The target is a DUF2158 domain-containing protein from Burkholderiales, or possibly one domain of it: MSQSARITGPVVYREGDGPNITIPEGPIEFQESEFDVTLSWSEGDTRGVTAIPLSDFHRYLAARAIQVEGQPS

The starting binder is an antibody Fv with a heavy and a light chain: VH: QVQLVQSGSEVKKPGASVKVSCKASGYTDDDYYTSWVRQAPGQGLEWMGWIIPISGYRKYGNNLQGRVTVTTDTSTATAYMEVRSLTSDDTAVYYCARTTVYLDEEDRIVWGQGTLVTVSS VL: DVVMTQSPLSLPVTLGQPASISCRSSQSLLSLNGNNILNWFQQRPGQSPRRLIYKASIRDSGVPDRFSGSGSGTTFTLKISRVEAEDVGIYYCMQSQTAPHTFGQGTKVEIK

Predicted starting complex, target first:
Amino acid sequence: MSQSARITGPVVYREGDGPNITIPEGPIEFQESEFDVTLSWSEGDTRGVTAIPLSDFHRYLAARAIQVEGQPS
Amino acid sequence: QVQLVQSGSEVKKPGASVKVSCKASGYTDDDYYTSWVRQAPGQGLEWMGWIIPISGYRKYGNNLQGRVTVTTDTSTATAYMEVRSLTSDDTAVYYCARTTVYLDEEDRIVWGQGTLVTVSS
Amino acid sequence: DVVMTQSPLSLPVTLGQPASISCRSSQSLLSLNGNNILNWFQQRPGQSPRRLIYKASIRDSGVPDRFSGSGSGTTFTLKISRVEAEDVGIYYCMQSQTAPHTFGQGTKVEIK
């Protein structure tokens, strides 16, 4: 079950050894598992999707780069 | 090695509340989360919820709606779980578990010893 | 909620023989990065639970190599290659792909 959040600051992710990719500011959906968080967002006509480590997601929440809707941080 | 020590057993009447503590010995950084699991007598395990202290993020089991609160006090390395409006169905052993968010090779999950809460009239 | 179904619920075994426990989920536990977010726990009599396996097949630190996990998607198996007396207890699968995290009913392993 996915939940809603917003990107309100710099958030990046990497797949493997690839370059850092910036997630655009704005609404996202996320699904949190025990080990990682899957994020999805809209970029024009397409959707971005990635998984980041659980720790990275919660560091972004602490930094207020991601803000979860309906639950204060 | 981190150890978790939970508060002692409690006997409560229906309608009361209980707050169980779970203290970590030795310092750990903010890169962990605490889960709470309970086990009614003779029954299986039930996930109650978790808290990620670095962000304050919490999530609870659906069958517990509105009655459970989990918190942390990072200055004392202690997690808390409170159940309000107790009924006899809440009689169980309550366990805390701490999981390191950065999964290195050793001691990734540690369990408390359990706290028996008995709810009786 | 994701329903986890274990079989058998009772498993009498002979010392030194293999044991196998099945776990089925009502939804796929396969994450977008290819991991199956399925855990196996052991609870010895009178003790707290202990994690044996995470991500379906990875043994936790200090878990003997006679324990192994396999499976993908909705079907998973825990195997004990040679049961020892200390393996008596109740074994639970648990999905943690989505909250609420949910356990199977448990499989009681005992020596016959």
């Amino acid at each position: 079950m996915s939940q809603s959040a917003r990107i309100t600051g710099p958030v990046v992710y990497r797949e493997g050894d690839g370059p850092n990719i910036t997630i655009p500011e704005g609404p996202i959906e996320f699904q949190e598992s025990e080990f990682d968080v899957t994020l999805s967002w809209s970029e024009g006509d397409t959707r971005g999707v990635t998984a980041i480590p659980l720790s990275d997601f919660h560091r972004y929440l602490a930094a207020r780069a991601i803000q979860v809707e309906g639950q204060p941080s | 090695q981190v150890q978790l020590v939970q508060s002692g057993s409690e006997v409560k009447k229906p309608g009361a509340s209980v707050k169980v503590s779970c203290k970590a010995s030795g310092y750990t950084d903010d890169d962990y989360y605490t889960s709470w699991v309970r086990q009614a007598p003779g029954q299986g395990l039930e996930w109650m919820g978790w808290i990620i202290p670095i962000s304050g993020y919490r999530k609870y089991g659906n069958n517990l709606q509105g009655r459970v609160t989990v918190t942390t006090d990072t200055s004392t390395a202690t997690a808390y779980m409170e159940v309000r409006s107790l009924t006899s169905d809440d009689t169980a052993v309550y366990y805390c578990a701490r999981t390191t968010v950065y999964l290195d090779e050793e001691d990734r999950i540690v369990w408390g010893q359990g706290t028996l809460v008995t709810v009786s009239s | 909620d994701v329903v986890m179904t274990q079989s058998p619920l009772s498993l009498p075994v002979t010392l030194g023989q293999p044991a196998s426990i099945s776990c089925r989920s009502s939804q796929s536990l396969l994450s977008l990065n290819g991991n199956n977010i399925l855990n196996w726990f052991q609870q010895r009599p009178g003790q707290s639970p202990r994690r044996l396996i995470y991500k379906a097949s990875i043994r936790d630190s200090g878990v003997p190599d006679r324990f192994s996990g396999s499976g993908s998607g909705t079907t998973f198996t825990l195997k004990i290659s040679r049961v020892e007396a200390e393996d008596v207890g109740i074994y639970y699968c648990m999905q943690s792909q989505t909250a609420p995290h949910t356990f199977g009913q448990g499989t009681k392993v005992e020596i016959k």

Residues are numbered sequentially along each chain, without an antibody numbering scheme. Every structure and binding effect described here comes from computation, and none has been measured.

The site has two main parts. One is the target's S33–E34–F35 loop, flanked by the strand residues E32 and D36. Light S96, light N39 and heavy Y33 hydrogen-bond to its E34, while light I37, Y54 and K55 gather around its F35. The other is a target helix presenting L54, S55, H58, R59 and L61, mainly to the heavy chain's CDR-H2, with further contacts from CDR-H1 and CDR-H3. Each design is built on the best one so far, the incumbent, and compared with it. The starting Fv is the first incumbent.

In comparison to the incumbent, the design carrying light I37→L shows a predicted loss of affinity. In CDR-L1, the isoleucine rests against target S33 and F35. Leucine is just as large and hydrophobic but branches one carbon farther from the backbone, which may spoil the fit. The mutant cannot be placed reliably on the target, so that explanation remains a guess, and I37 stays.

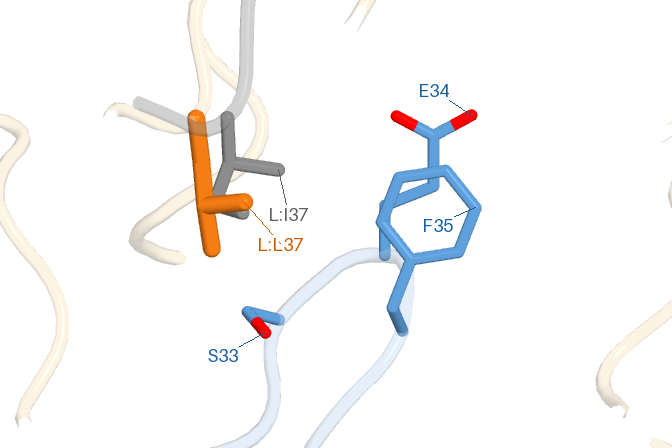
Light I37→L beside target S33, E34 and F35, with the old side chain gray, the new one orange and target residues blue, as in all the close-ups. Only one of the repeated predictions is pictured each time, with dashes for its possible hydrogen bonds; the description keeps to bonds found in a majority of the models.

Heavy Y57→W is predicted to reduce affinity. This CDR-H2 tyrosine hydrogen-bonds to target Q3 and lies against E32, H58 and Q71. Tryptophan is still aromatic, but it lacks the hydroxyl and needs more room, and either difference could matter among so many neighbors. No dependable binding arrangement emerges for it, and the tyrosine is kept.

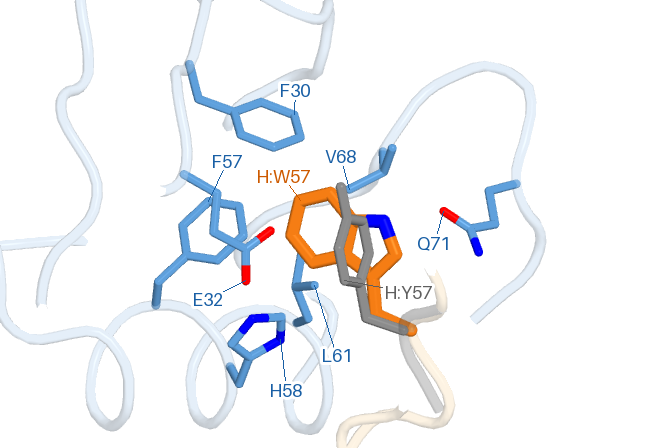
Heavy Y57→W, with the variant laid onto the earlier design's pose, among target F30, E32, F57, H58, L61, V68 and Q71.

For the heavy I52→F design, the computed affinity improves. The isoleucine, also in CDR-H2, touches target H58, while phenylalanine keeps that contact and reaches L54 as well. These two target residues lie one helical turn apart, and a flat, nonpolar ring seems well suited to covering both. This design becomes the incumbent.

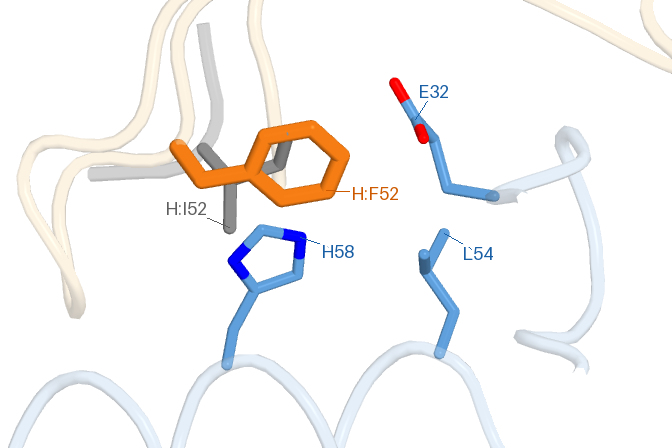
Heavy I52→F with target E32, L54 and H58.

The light Y54→F design shows essentially unchanged binding in the prediction. Both side chains at this framework position lie against target F35. The mutation removes only the hydroxyl, so the ring appears to be what matters for the contact. With no clear gain, the incumbent keeps its tyrosine.

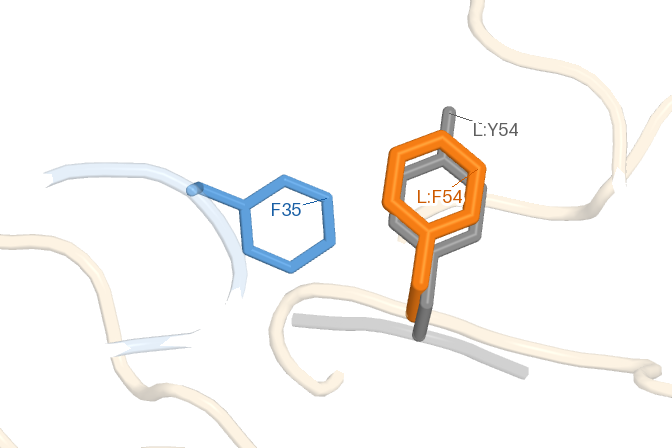
Light Y54→F next to target F35.

Relative to the incumbent, the binder carrying heavy Y57→Q loses predicted affinity. The tyrosine now hydrogen-bonds to target Q3 and E32 and nestles against E32, H58, L61 and Q71. The mutant is modelled in a different pose, where the glutamine touches target P19 and hydrogen-bonds to the backbone of N20. Since neither a larger ring nor a flexible amide substitutes well, the original pocket probably depends on tyrosine's particular pairing of ring and hydroxyl. Y57 stays.

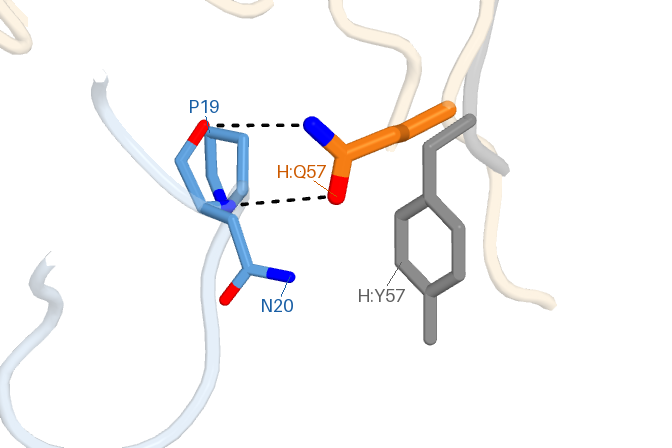
Heavy Y57→Q, with the old binder laid onto the new pose, near target P19 and N20.

Light S96→N is expected to reduce affinity sharply. This CDR-L3 serine sits against target E34 and hydrogen-bonds to it through both backbone and side chain. Asparagine can also donate hydrogen bonds, but its extra bulk may push the two backbones apart. The mutant has no trustworthy pose in which to check this, and it is dropped.

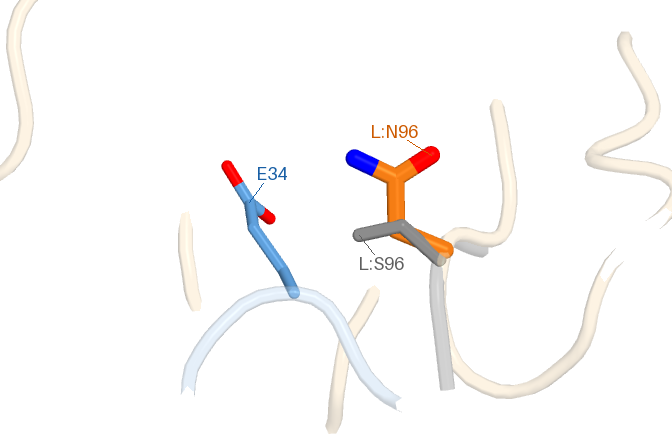
Light S96→N at target E34.

With heavy D107→R, the modelled affinity rises. The aspartate in CDR-H3 only grazes target F35, whereas the longer arginine lies against that ring and hydrogen-bonds to the backbone of E34. Elsewhere, heavy D104 comes into contact with target P53. Replacing a negative charge with a positive one beside the target's acidic E32, E34 and D36 plausibly helps too, although R107 forms no salt bridge. The new incumbent carries heavy F52 and R107.

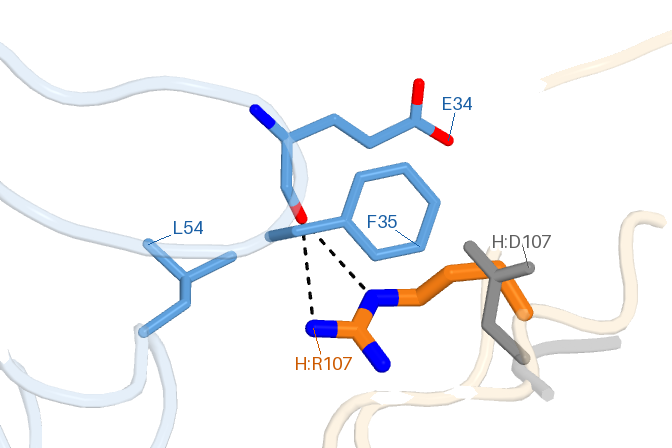
Heavy D107→R with target E34, F35 and L54.

The light K55→R design shows poorer predicted binding. At this CDR-L2 position, lysine and arginine carry the same charge and both touch target F35, so the contacts do not explain the loss. A substitution that suits one spot beside the ring need not suit another, and the lysine is retained.

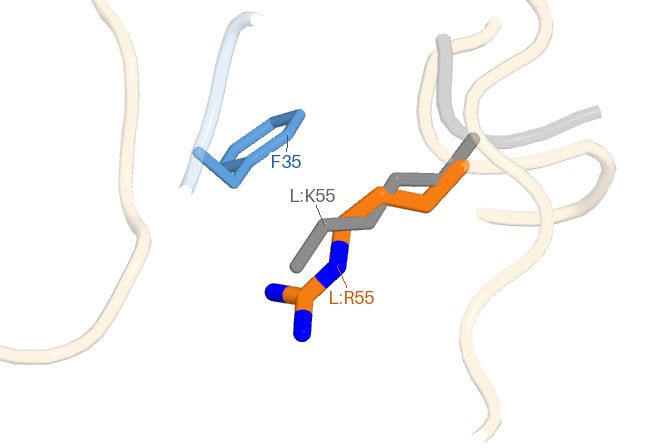
Light K55→R beside target F35.

Against the incumbent, the design with light N33→Y shows no real change in computed affinity. The CDR-L1 asparagine hydrogen-bonds to target D36. Tyrosine gives up that bond, but leans on D36 and A51 and hydrogen-bonds to the backbone of A51. Meanwhile, heavy D104 ends up close to target D56, pairing two negative charges. The gains and losses may simply cancel, and N33 stays.

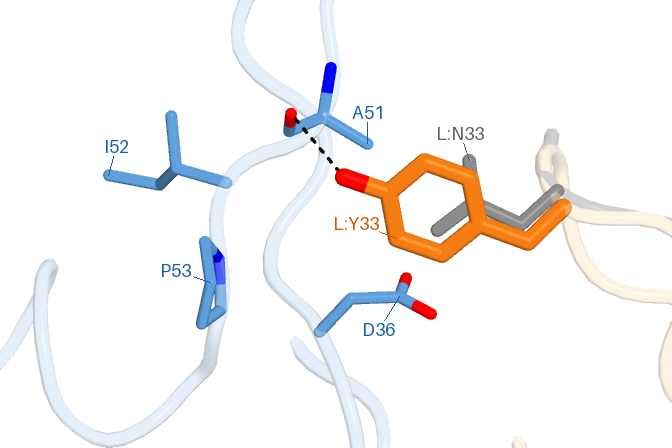
Light N33→Y with target D36, A51, I52 and P53.

Light S96→Y is predicted to weaken binding greatly. Tyrosine keeps a hydroxyl but carries it at the far end of a large ring, where it is unlikely to reproduce serine's close hold on target E34. As with asparagine, no reliable complex is found. Together, the two mutations suggest that there is little room beyond a serine here, and S96 is kept.

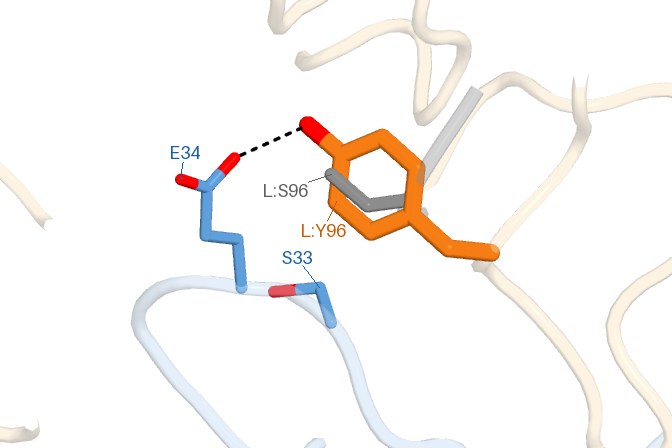
Light S96→Y beside target S33 and E34.

For heavy D31→Y, the expected affinity declines. This CDR-H1 aspartate forms a salt bridge with target R59 in the starting design, though it makes only marginal contact with it in the incumbent. Tyrosine rests on target S55 instead. Even a loose attraction between opposite charges may be worth more than a ring laid on a small polar residue. The aspartate remains.

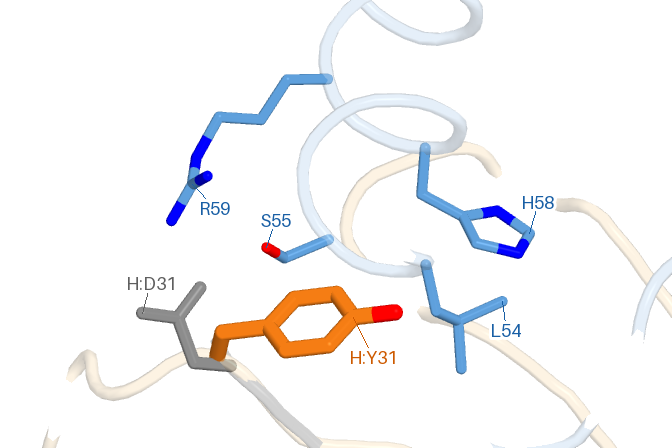
Heavy D31→Y with target L54, S55, H58 and R59.

The heavy F52→W design shows weaker binding in the model. Tryptophan keeps phenylalanine's contacts with target L54 and H58, reaches S55 and adds a hydrogen bond to H58, and heavy W50 also gains contact with L54. However, heavy K59 loses touch with target Q3, light T98 loses touch with target Q31, and heavy D104 approaches the like-charged target D56. The larger ring may shift the Fv enough to cost more across the interface than it gains locally. F52 stays.

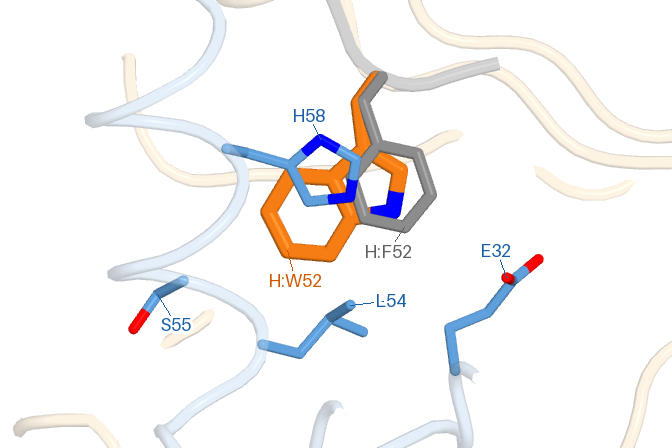
Heavy F52→W with target E32, L54, S55 and H58.

Compared with the incumbent, the binder carrying light Y54→G has lower predicted affinity. Without a side chain, the position no longer touches target F35 or makes any other lasting target contact, and heavy D104 also leaves target P53. Read alongside the neutral phenylalanine swap, this suggests that the hydroxyl is dispensable and the ring is useful. The tyrosine is retained.

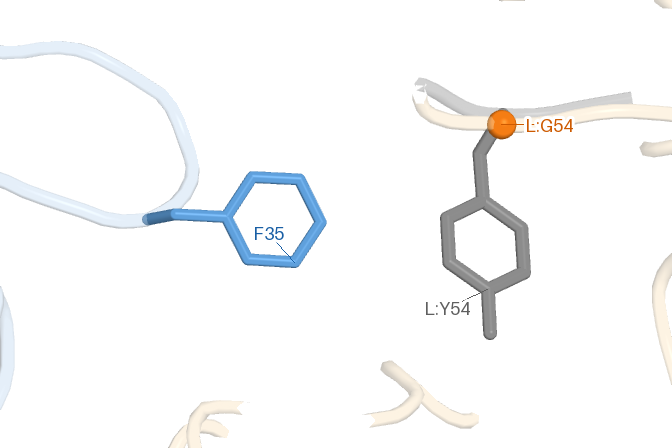
Light Y54→G beside target F35.

Heavy S55→D is predicted to lower affinity by a wide margin. This CDR-H2 serine hydrogen-bonds to target H58 and tucks against H58 and L61. Aspartate can pair with histidine in principle, but here it would probably have to bury a larger, charged group next to a leucine, at the cost of shedding water. Its binding geometry is too uncertain to confirm that, and the serine stays.

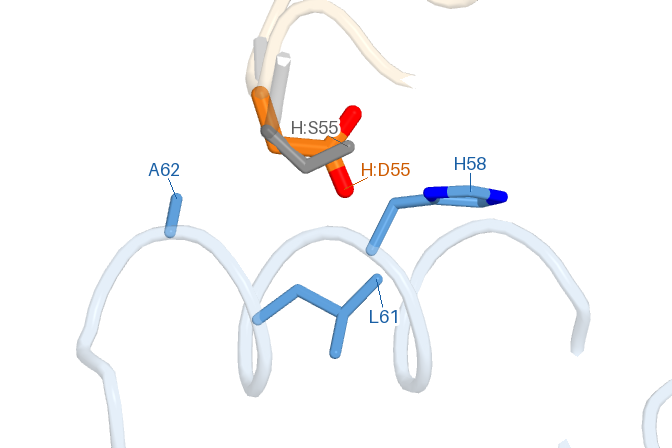
Heavy S55→D with target H58, L61 and A62.

For the heavy V101→L design, the computed affinity increases. This CDR-H3 valine contacts target L54 and S55 in the starting design, but in the incumbent it just brushes S55. Leucine, one carbon longer, settles against both. The restored nonpolar packing on the helix seems to outweigh the loss of heavy D104's contact with target P53. The incumbent now carries heavy F52, L101 and R107.

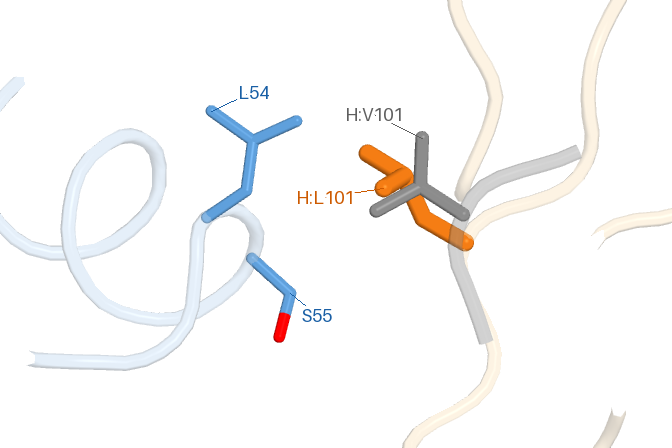
Heavy V101→L against target L54 and S55.

The heavy R107→N design shows reduced binding in the prediction. Asparagine still touches target F35 but loses arginine's hydrogen bond to the backbone of E34. Heavy Y33 gains contact with target L54 and light R51 forms a salt bridge with target E34, yet these do not make up the difference. Arginine's advantage over both aspartate and asparagine points to its reach, its positive charge or both, and it is kept.

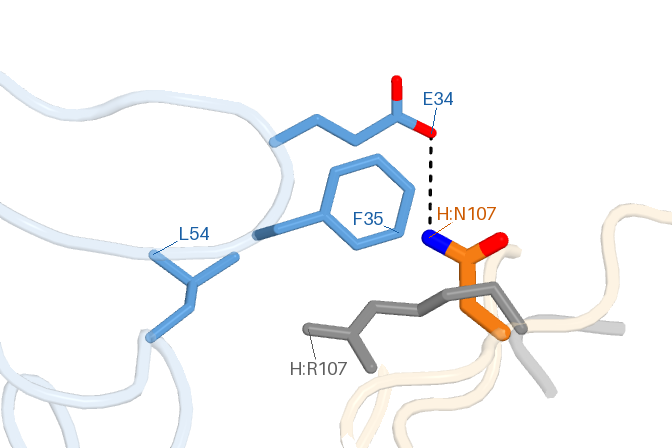
Heavy R107→N with target E34, F35 and L54.

In comparison to the incumbent, the design carrying heavy L103→I has about the same predicted affinity. The CDR-H3 leucine only skims target P53, S55, D56 and R59, and isoleucine makes no persistent contact. A side chain at the fringe of the interface probably has little to lose, and the incumbent is unchanged.

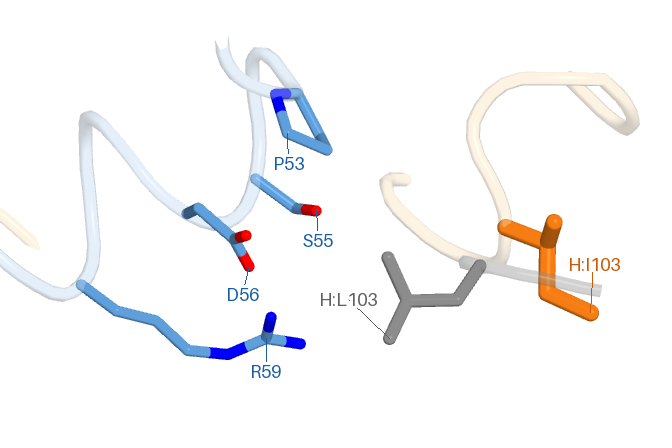
Heavy L103→I near target P53, S55, D56 and R59.

The best design overall carries heavy I52→F, V101→L and D107→R, with the light chain unaltered. Its interface is modelled with confidence, and it is predicted to bind far better than the starting Fv.

Its sequence is: VH: QVQLVQSGSEVKKPGASVKVSCKASGYTDDDYYTSWVRQAPGQGLEWMGWIFPISGYRKYGNNLQGRVTVTTDTSTATAYMEVRSLTSDDTAVYYCARTTLYLDEERRIVWGQGTLVTVSS VL: DVVMTQSPLSLPVTLGQPASISCRSSQSLLSLNGNNILNWFQQRPGQSPRRLIYKASIRDSGVPDRFSGSGSGTTFTLKISRVEAEDVGIYYCMQSQTAPHTFGQGTKVEIK

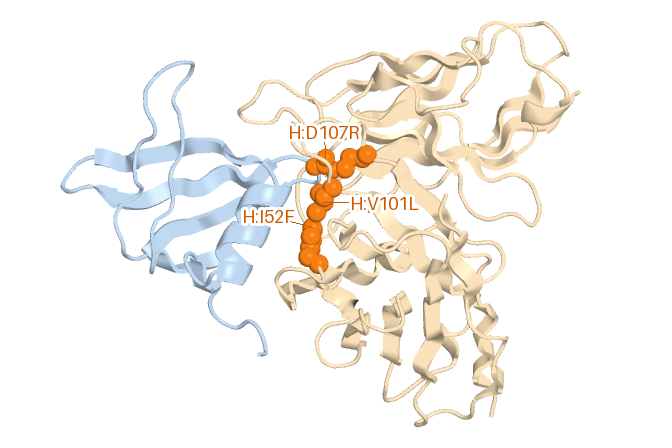
The whole final complex, with the target pale blue, the binder pale orange and the side chains that differ from the start as orange spheres.

On the target's helix, the predictions favor nonpolar side chains of just the right size: phenylalanine at heavy 52 to span L54 and H58, and leucine at heavy 101 to reach L54 and S55. Beside them, they favor a small, uncharged serine at heavy 55 to hydrogen-bond with H58, and tyrosine at heavy 57 to pack on the helix while bonding to Q3 and E32.

At the target's loop, they favor serine at light 96 against E34, and a long, positive arginine at heavy 107 that reaches the E34 backbone and lies on F35. That ring is best served by tyrosine or phenylalanine at light 54, with isoleucine at light 37 and lysine at light 55. Heavy Y33 and W50 also contact E34, though their importance is untested. Light 33 and heavy 103 tolerate the substitutions tried.

The predictions argue against enlarging light S96, putting an acid at heavy 55, replacing heavy Y57, stripping the ring from light 54, or trading heavy D31 for tyrosine. They also warn against adding bulk merely to make more contacts, as with tryptophan at heavy 52. The favored mutations extend a side chain toward a nearby patch of the target while leaving the close-fitting hydrogen bonds to E34 and H58 in place.